# Mutating a minibinder against a SocA-like Panacea domain

The site on this antitoxin SocA-like Panacea domain-containing protein, from an Atribacteria bacterium, posed a problem of mixed chemistry. Aromatic rings lay among acidic and basic side chains, so a binder had to cover hydrophobic surface without leaving buried charges unpaired.

Target sequence: MKAINVAKYFLYKANQDGDLITNLKMQKLLYYAQAWYLVNFDKPLFEDQIFAWDFGPVVKNVYDKYKKYRYTPIILEENFERNIKKIDKEDKKYLDEFYDQFINYSAHDLVDLSHREAPWKKSYKTRTQIIGIDLMKDFYTKLYGQSIKK

Starting 92-residue minibinder: EILADFVSRYSDDEAREVLRFRFRKARDDADSEDDYDQAIDALEYYAEYVLESGESLEDFLSILREIRDGARLSNFALQELLEEFIEELEER

The two are predicted to dock like this:
Amino acid sequence: MKAINVAKYFLYKANQDGDLITNLKMQKLLYYAQAWYLVNFDKPLFEDQIFAWDFGPVVKNVYDKYKKYRYTPIILEENFERNIKKIDKEDKKYLDEFYDQFINYSAHDLVDLSHREAPWKKSYKTRTQIIGIDLMKDFYTKLYGQSIKK
Amino acid sequence: EILADFVSRYSDDEAREVLRFRFRKARDDADSEDDYDQAIDALEYYAEYVLESGESLEDFLSILREIRDGARLSNFALQELLEEFIEELEER
């Protein structure tokens, strides 16, 4: 999928559930949705680049779309219903399960979580600050394996 | 379980210093869209943290006014945004 369509799907869910999503929170949701999709499906959910900024991972293409909202909740545009029909049934199931688990964490909690993890820490120190898919998959696969065994 | 153990690590002092650093950097590299965006991201983080935590909005406004008043005005877009942000918060 494209990351912007994942973001619009989360906004659709938020509108139905009465949740509010700011740009800061959206970036963390997109990052972790990609991270756990890599673990579950061994391929990226989206191809958009992710950058390691001061306050955690950012999907720059989506950030640019929603920065006009600043610190206020993002408003879903009315024409997204056609896009929902194009989402694969397996991906919709994944996104629903992910959303239900992660929507209750604050953006700040997710920023703090990302700061403790190798993908952000290693990428933040590089010139490009790009968080690579292989680094994410390697880290989160090992993290999942540790959780299961314990 | 891992998410349940996390607590916000940024204190007011840390967020303030990151905010000052990013605005100073955006001022000094006035043509850098990346520096501009990261200054905005820091502003969003601190504003959202303050408004959600119930901490004093006046302390946040004091920092924003300090940055506004101390900045060289070579980046008009950043200066204008900061002024609008301050005005919006003052009306709350």

All structures and binding effects described here were computed, and none was measured. Each variant was made from the best design so far, called the parent, and every mutated residue belonged to the binder.

## Variant 1: I2L

Ile2, in the N-terminal loop, rested against target Leu143. Its isomer leucine was predicted to be tolerated, and the parent was kept. Leu2 found no lasting partner, suggesting that the original contact mattered little.

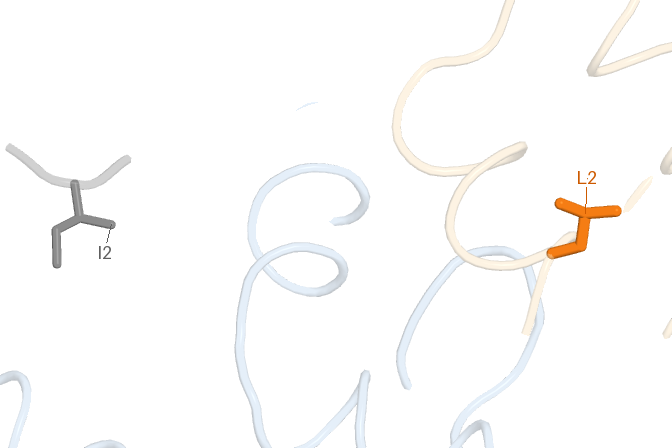
I2L, with the old binder overlaid on the new pose, the old side chain gray and the new orange; target residues, blue elsewhere, are too distant to appear. Each close-up shows one of several predicted models, with close polar atoms joined by dashes; the text counts only contacts that most of the models share.

## Variant 2: F6I, D41E, E52D, L89S

Loop residue Phe6 touched target Arg116. In helix 2, Asp41 met target Trp53 and Tyr63 while Glu52 grazed His108, and Leu89 in helix 4 touched target Tyr71. Predicted affinity decreased, and the set was dropped. Glu41 traded Tyr63 for target Phe55, and Ser89 left Tyr71; either loss could have contributed.

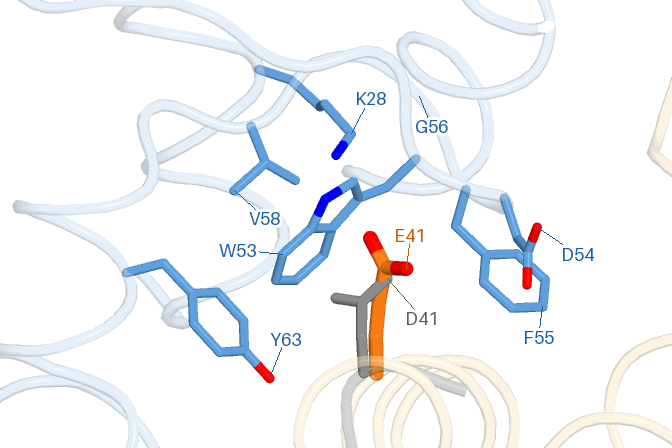
D41E, with target residues including Trp53, Phe55 and Tyr63.

## Variant 3: F6H, S8G, Q38P, E88D

Phe6 and Ser8 lay by target Arg116 and Asp112, Gln38 in helix 2 touched target Trp53, and Glu88 in helix 4 paired with target Arg70. Computed binding was about level, so the parent stayed. The pose shifted and His6 and Pro38 disengaged, but Asp88 kept the salt bridge. New contacts with target Phe55 and Tyr71 may have compensated.

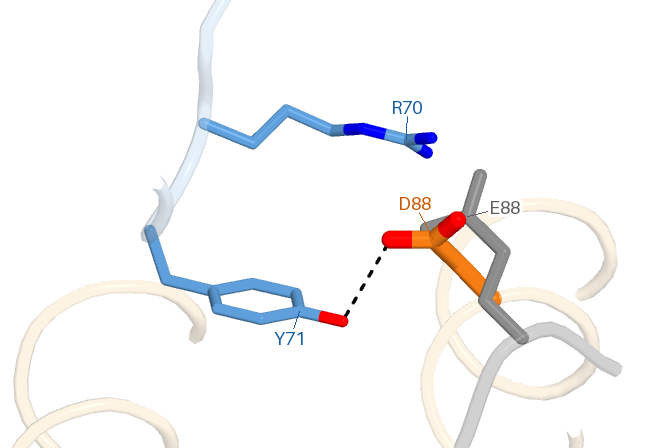
E88D beside target Arg70 and Tyr71.

## Variant 4: L3F, Y10H, D34E, A42N

In the loop, Leu3 met target Phe102, Tyr105 and Leu113, and Tyr10 hydrogen-bonded to the target's Asp54 backbone. In helix 2, Asp34 grazed target Lys60 and Ala42 faced Phe55. The variant scored below the parent and was discarded. It could not be placed reliably, leaving the cause unknown.

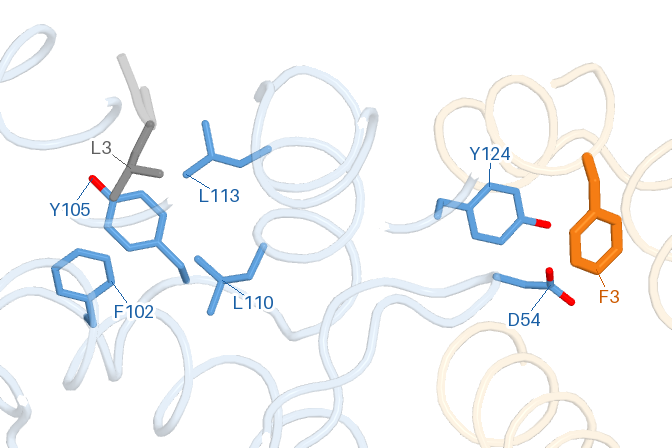
L3F overlaid on the earlier pose, near target Phe102, Tyr105 and Leu113.

## Variant 5: I40A

Ile40, in helix 2, only brushed target Tyr63. With alanine there, predicted affinity increased greatly, and this became the parent. Ala40 made the same glancing contact, so the contacts did not explain the gain. Alanine's greater helix propensity, compared with β-branched isoleucine, may have helped.

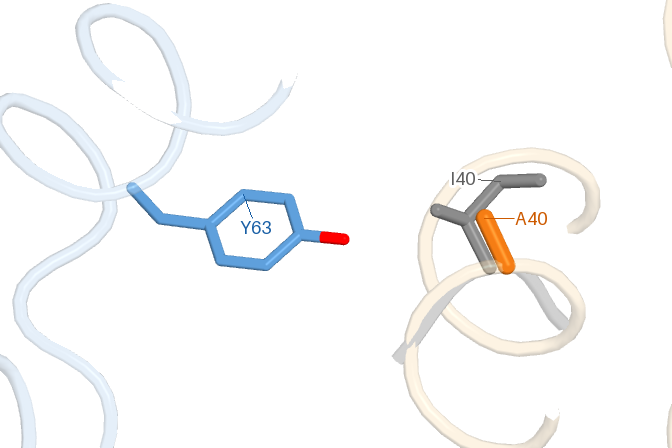
I40A beside target Tyr63.

## Variant 6: F6R, V18A, E44T, L89E

Phe6 now had no stable partner, and Leu89 grazed target Tyr71. Val18 in helix 1 touched target Asp54 and Phe55, while Glu44 in helix 2 hydrogen-bonded to target Tyr63 and lay against Arg70. Computed binding went down sharply, and the parent stood. Arg6 and Glu89 gained hydrogen bonds, but Ala18 lost Asp54 and Thr44 exchanged its partners for Tyr71. Those losses perhaps outweighed the peripheral gains.

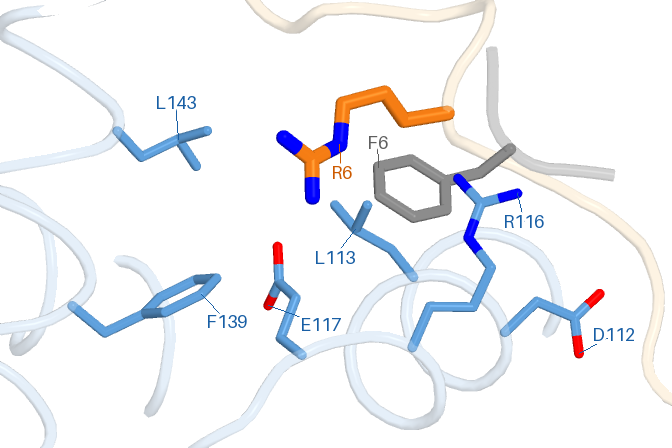
F6R, with target residues including Arg116 and Leu143.

## Variant 7: L81Y

Leu81, in helix 4, just reached target Arg70. Tyrosine scored about level with the parent and was not adopted. It lay more fully against the arginine, apparently to little benefit.

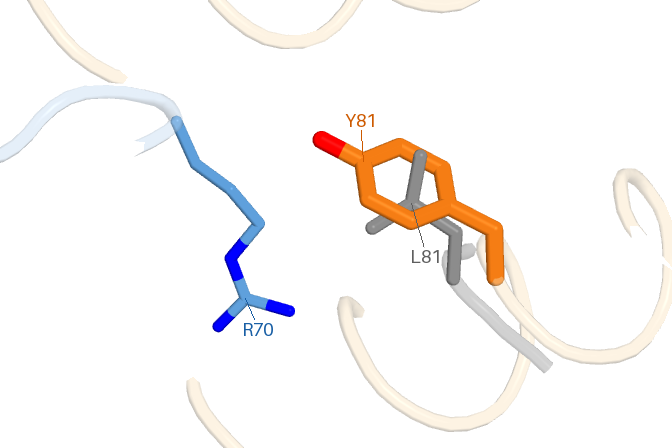
L81Y beside target Arg70.

## Variant 8: D37N, D41M, E52R

Along helix 2, Asp37 formed salt bridges with target Lys60 and Lys67 but sat near the like-charged Asp64. Asp41 lay against target Trp53 and Tyr63, and Glu52 grazed His108. The combination was predicted to be advantageous and was carried forward.

Asn37 hydrogen-bonded to both Asp64 and Lys67, as an amide that donates and accepts can do. Met41 reached across target Leu24, Trp53, Phe55, Val58 and Tyr63, while Arg52 only skimmed target Ser106. Binder Asp34 took over the pairing with Lys60. Relieving repulsion and replacing a carboxylate in a hydrophobic hollow were both plausible causes, though neither was isolated.

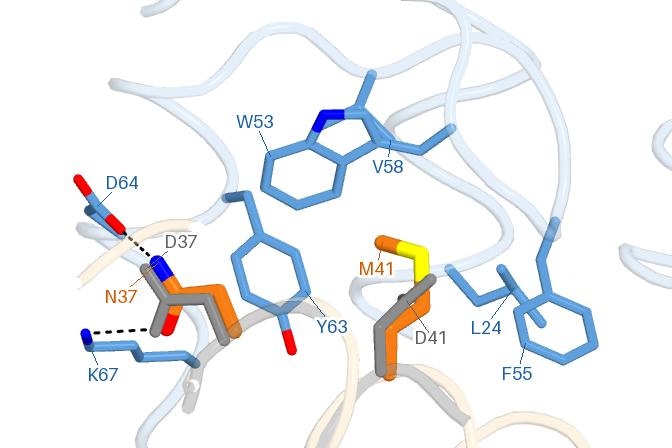
D37N and D41M among target Leu24, Trp53, Phe55, Val58, Tyr63, Asp64 and Lys67.

## Variant 9: R22Y, R52I, E88A

Arg22 in helix 1 formed a salt bridge with target Asp54, Arg52 skimmed target Ser106, and Glu88 engaged target Arg70 and Tyr71. This variant scored far below the parent and was dropped. Tyr22 still hydrogen-bonded to Asp54, but both salt bridges disappeared and Ile52 had no lasting contact. Lost charge pairing was a possible cause.

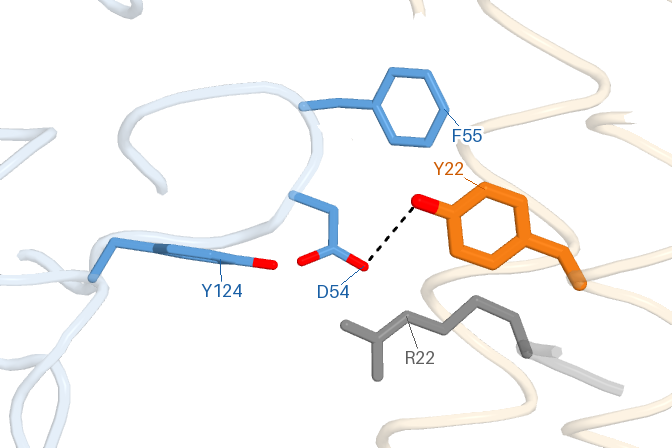
R22Y near target Asp54, Phe55 and Tyr124.

## Variant 10: E44A

Glu44 hydrogen-bonded to target Tyr63 and rested against Arg70. Trimming it to alanine was expected to reduce affinity, so glutamate stayed. Ala44 touched target Tyr71 instead. This single mutation suggested that the position needed reach and a hydrogen-bond acceptor, with negative charge probably welcome beside the arginine.

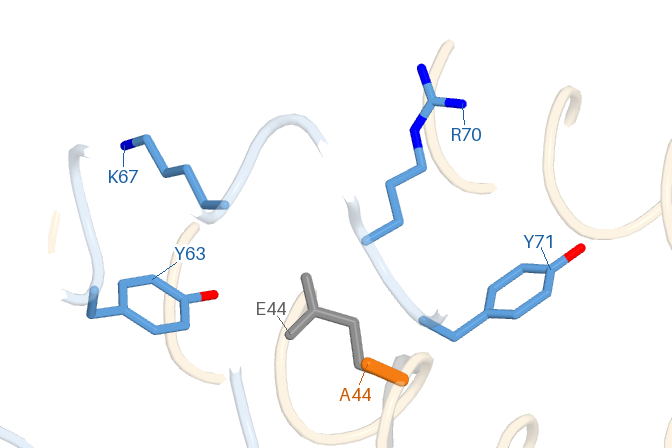
E44A among target Tyr63, Lys67, Arg70 and Tyr71.

## Variant 11: E1S, S8G, A40L, E88D

Terminal Glu1 had no stable partner, while Ser8 hydrogen-bonded to the target's His108 backbone and touched Asp112. Ala40 brushed target Tyr63, and Glu88 engaged Arg70 and Tyr71. Computed binding went up, making this the parent.

Ser1 remained free, and Gly8 and Asp88 gave up those polar bonds, but Leu40 settled against target Tyr63 and Lys67. Leucine combines good helix propensity with hydrophobic reach, which could explain why it appeared to suit a position where isoleucine did not. The gain nevertheless belonged to the whole set.

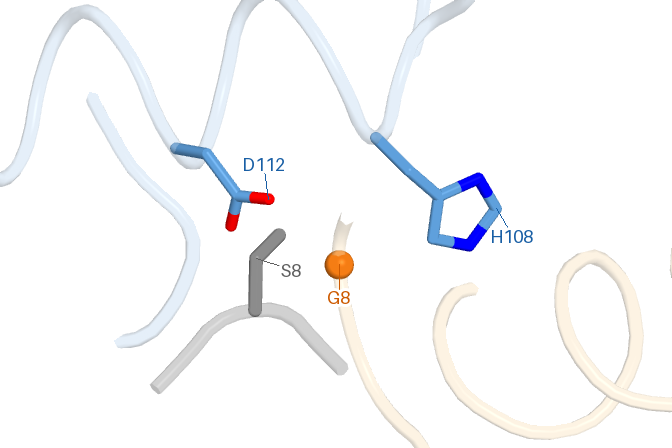
S8G near target His108 and Asp112.

## Variant 12: M41Q, E48Q, D88A, L89I

Met41 filled the hydrophobic hollow, and Glu48 in helix 2 hydrogen-bonded to target Thr22 while touching Leu24 and Tyr71. Asp88 and Leu89 grazed that same tyrosine. The mutations were predicted to be severely damaging and were discarded. Gln41 lost target Val58, Gln48 kept only Thr22, Ala88 stayed marginal and Ile89 disengaged. A polar amide in the hollow, or the lost charge at 48, may have been responsible.

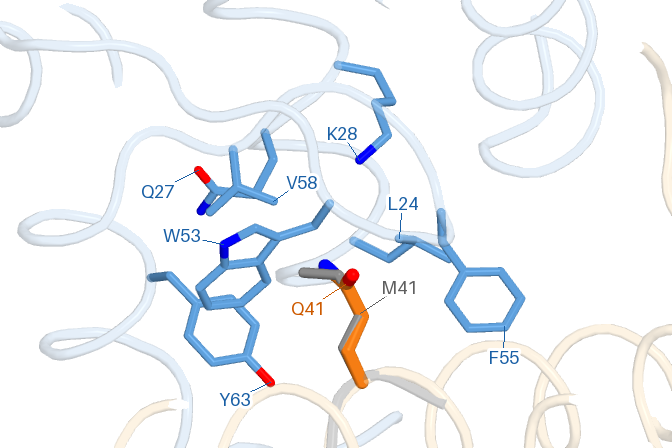
M41Q, with target residues including Leu24, Trp53, Phe55, Val58 and Tyr63.

## Variant 13: L89F

Leu89 made only slight contact with target Tyr71. Phenylalanine left predicted affinity essentially unchanged, and leucine was retained. Phe89 leaned on the tyrosine while binder Glu48 lost contact with it, possibly an even trade.

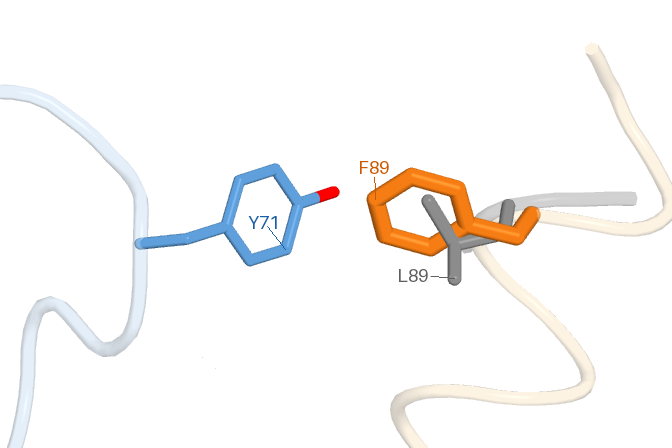
L89F beside target Tyr71.

## Variant 14: N37L, A47N, R92V

Asn37 linked target Asp64 and Lys67, Ala47 in helix 2 touched target Tyr71, and terminal Arg92 grazed that ring. Predicted affinity decreased steeply, so the parent remained. Leu37 kept its neighbours but could not hydrogen-bond through its side chain, probably leaving their charges poorly satisfied. Asn47 still touched Tyr71, whereas Val92 did not.

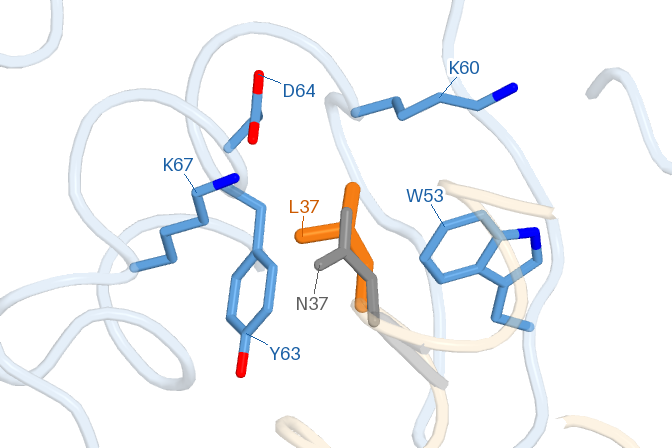
N37L among target Trp53, Lys60, Tyr63, Asp64 and Lys67.

## Variant 15: D34I, N37V, Q38R

All three original residues touched target Trp53; Asp34 also paired with target Lys60, and Asn37 bonded to Asp64 and Lys67. The variant scored well below the parent, a large loss, and was set aside. Val37 and Arg38 kept Trp53, but Ile34 disengaged and those polar bonds vanished. Again, this end of helix 2 appeared to need polar partners for the target's charges.

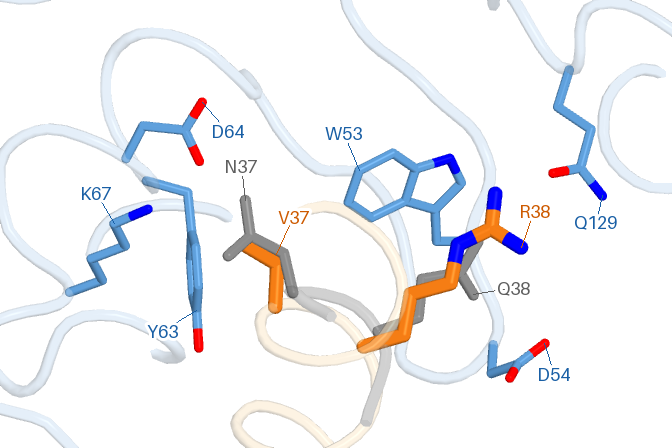
N37V and Q38R, with target residues including Trp53, Tyr63, Asp64 and Lys67.

## Variant 16: Q38T, E48N, E84R

Gln38 touched target Trp53, Glu48 bonded to target Thr22, and Glu84 in helix 4 paired with target Arg70. These changes were expected to reduce affinity greatly and were not kept. Thr38 moved to target Asp54, Asn48 left Thr22 for His108, and Arg84 put positive charge beside Arg70. Repulsion and the missing hydrogen bond could both have contributed.

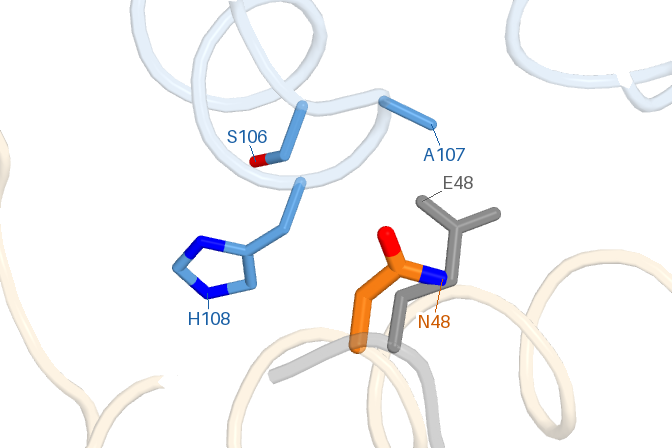
E48N, with the old binder overlaid on the new pose, near target Ser106, Ala107 and His108.

## Variant 17: E33D, E48R, D88H

Glu33 in helix 2 paired with target Lys67 near Asp64, Glu48 bonded to target Thr22, and Asp88 grazed Tyr71. Computed binding went far down, leaving the parent in place. No dependable binding arrangement emerged, so blaming the charge reversal at 48 remained conjecture.

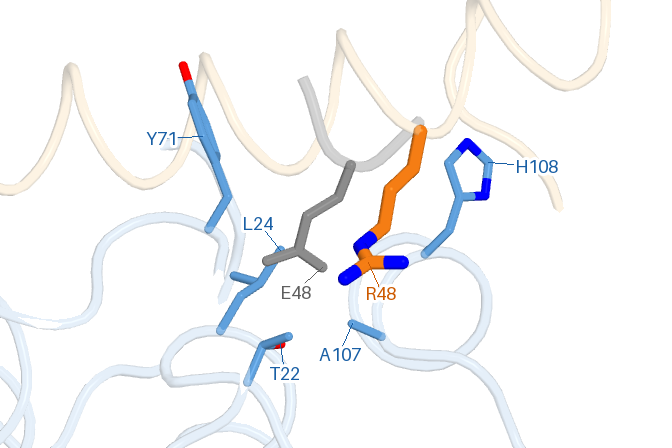
E48R with target Thr22, Leu24, Tyr71, Ala107 and His108.

## Variant 18: E44V, D88E, R92F

Glu44 engaged target Tyr63 and Arg70, while Asp88 and Arg92 skimmed target Tyr71. The set was predicted to be strongly damaging and was dropped. Glu88 regained its bonds to Arg70 and Tyr71, and Phe92 stayed marginal, but Val44 lost Tyr63. As with E44A, that missing hydrogen bond was a likely contributor.

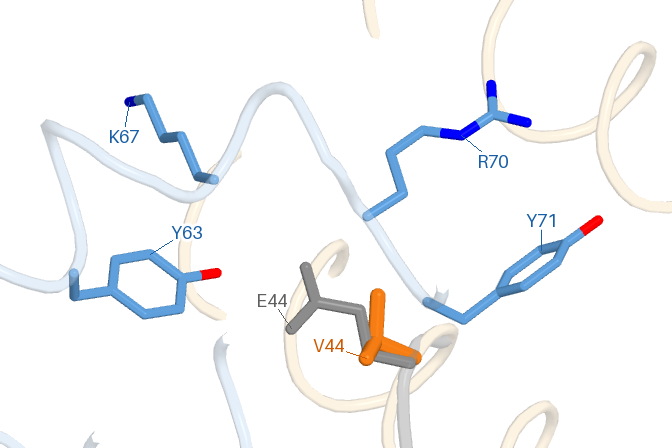
E44V among target Tyr63, Lys67, Arg70 and Tyr71.

## The best design and what the target favored

Variant 11 was the best overall, with predicted binding far above the start. It carried E1S, S8G, D37N, I40L, D41M, E52R and E88D.

Final sequence: SILADFVGRYSDDEAREVLRFRFRKARDDADSEDDYNQALMALEYYAEYVLRSGESLEDFLSILREIRDGARLSNFALQELLEEFIEDLEER

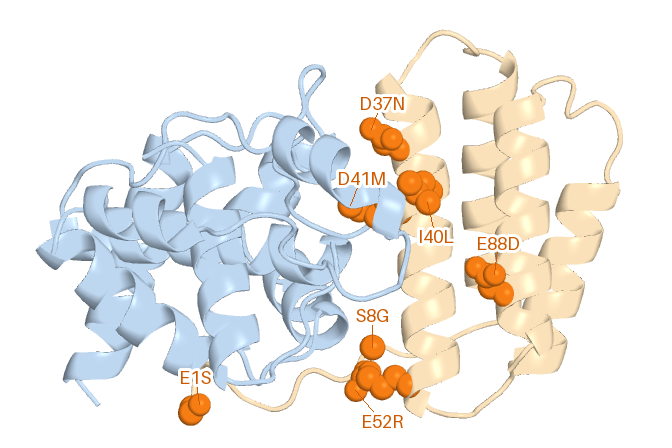
The final complex, with the target pale blue, the binder pale orange and side chains that differ from the start as orange spheres.

The predictions favored an interface carried by binder helix 2, with hydrophobic residues at its centre: Met41 in the aromatic hollow, helix-friendly Leu40 against target Tyr63, and the unmutated Tyr45 over target Phe55 and His108. Around these they favored matched polar groups, with Asn37 between target Asp64 and Lys67, Glu44 at target Tyr63 and Glu48 at target Thr22. Binder Arg22, Asp34 and Glu84 supplied salt bridges to target Asp54, Lys60 and Arg70. Of these positions, only 40 and 44 were mutated alone, so the other preferences were less certain.

The predictions argued against polar side chains at 41, hydrophobic ones at 37, isoleucine at 40, shortening Glu44, replacing Glu48, and placing positive charge beside target Arg70. Larger aromatic residues at binder positions 81 and 89 brought no computed advantage.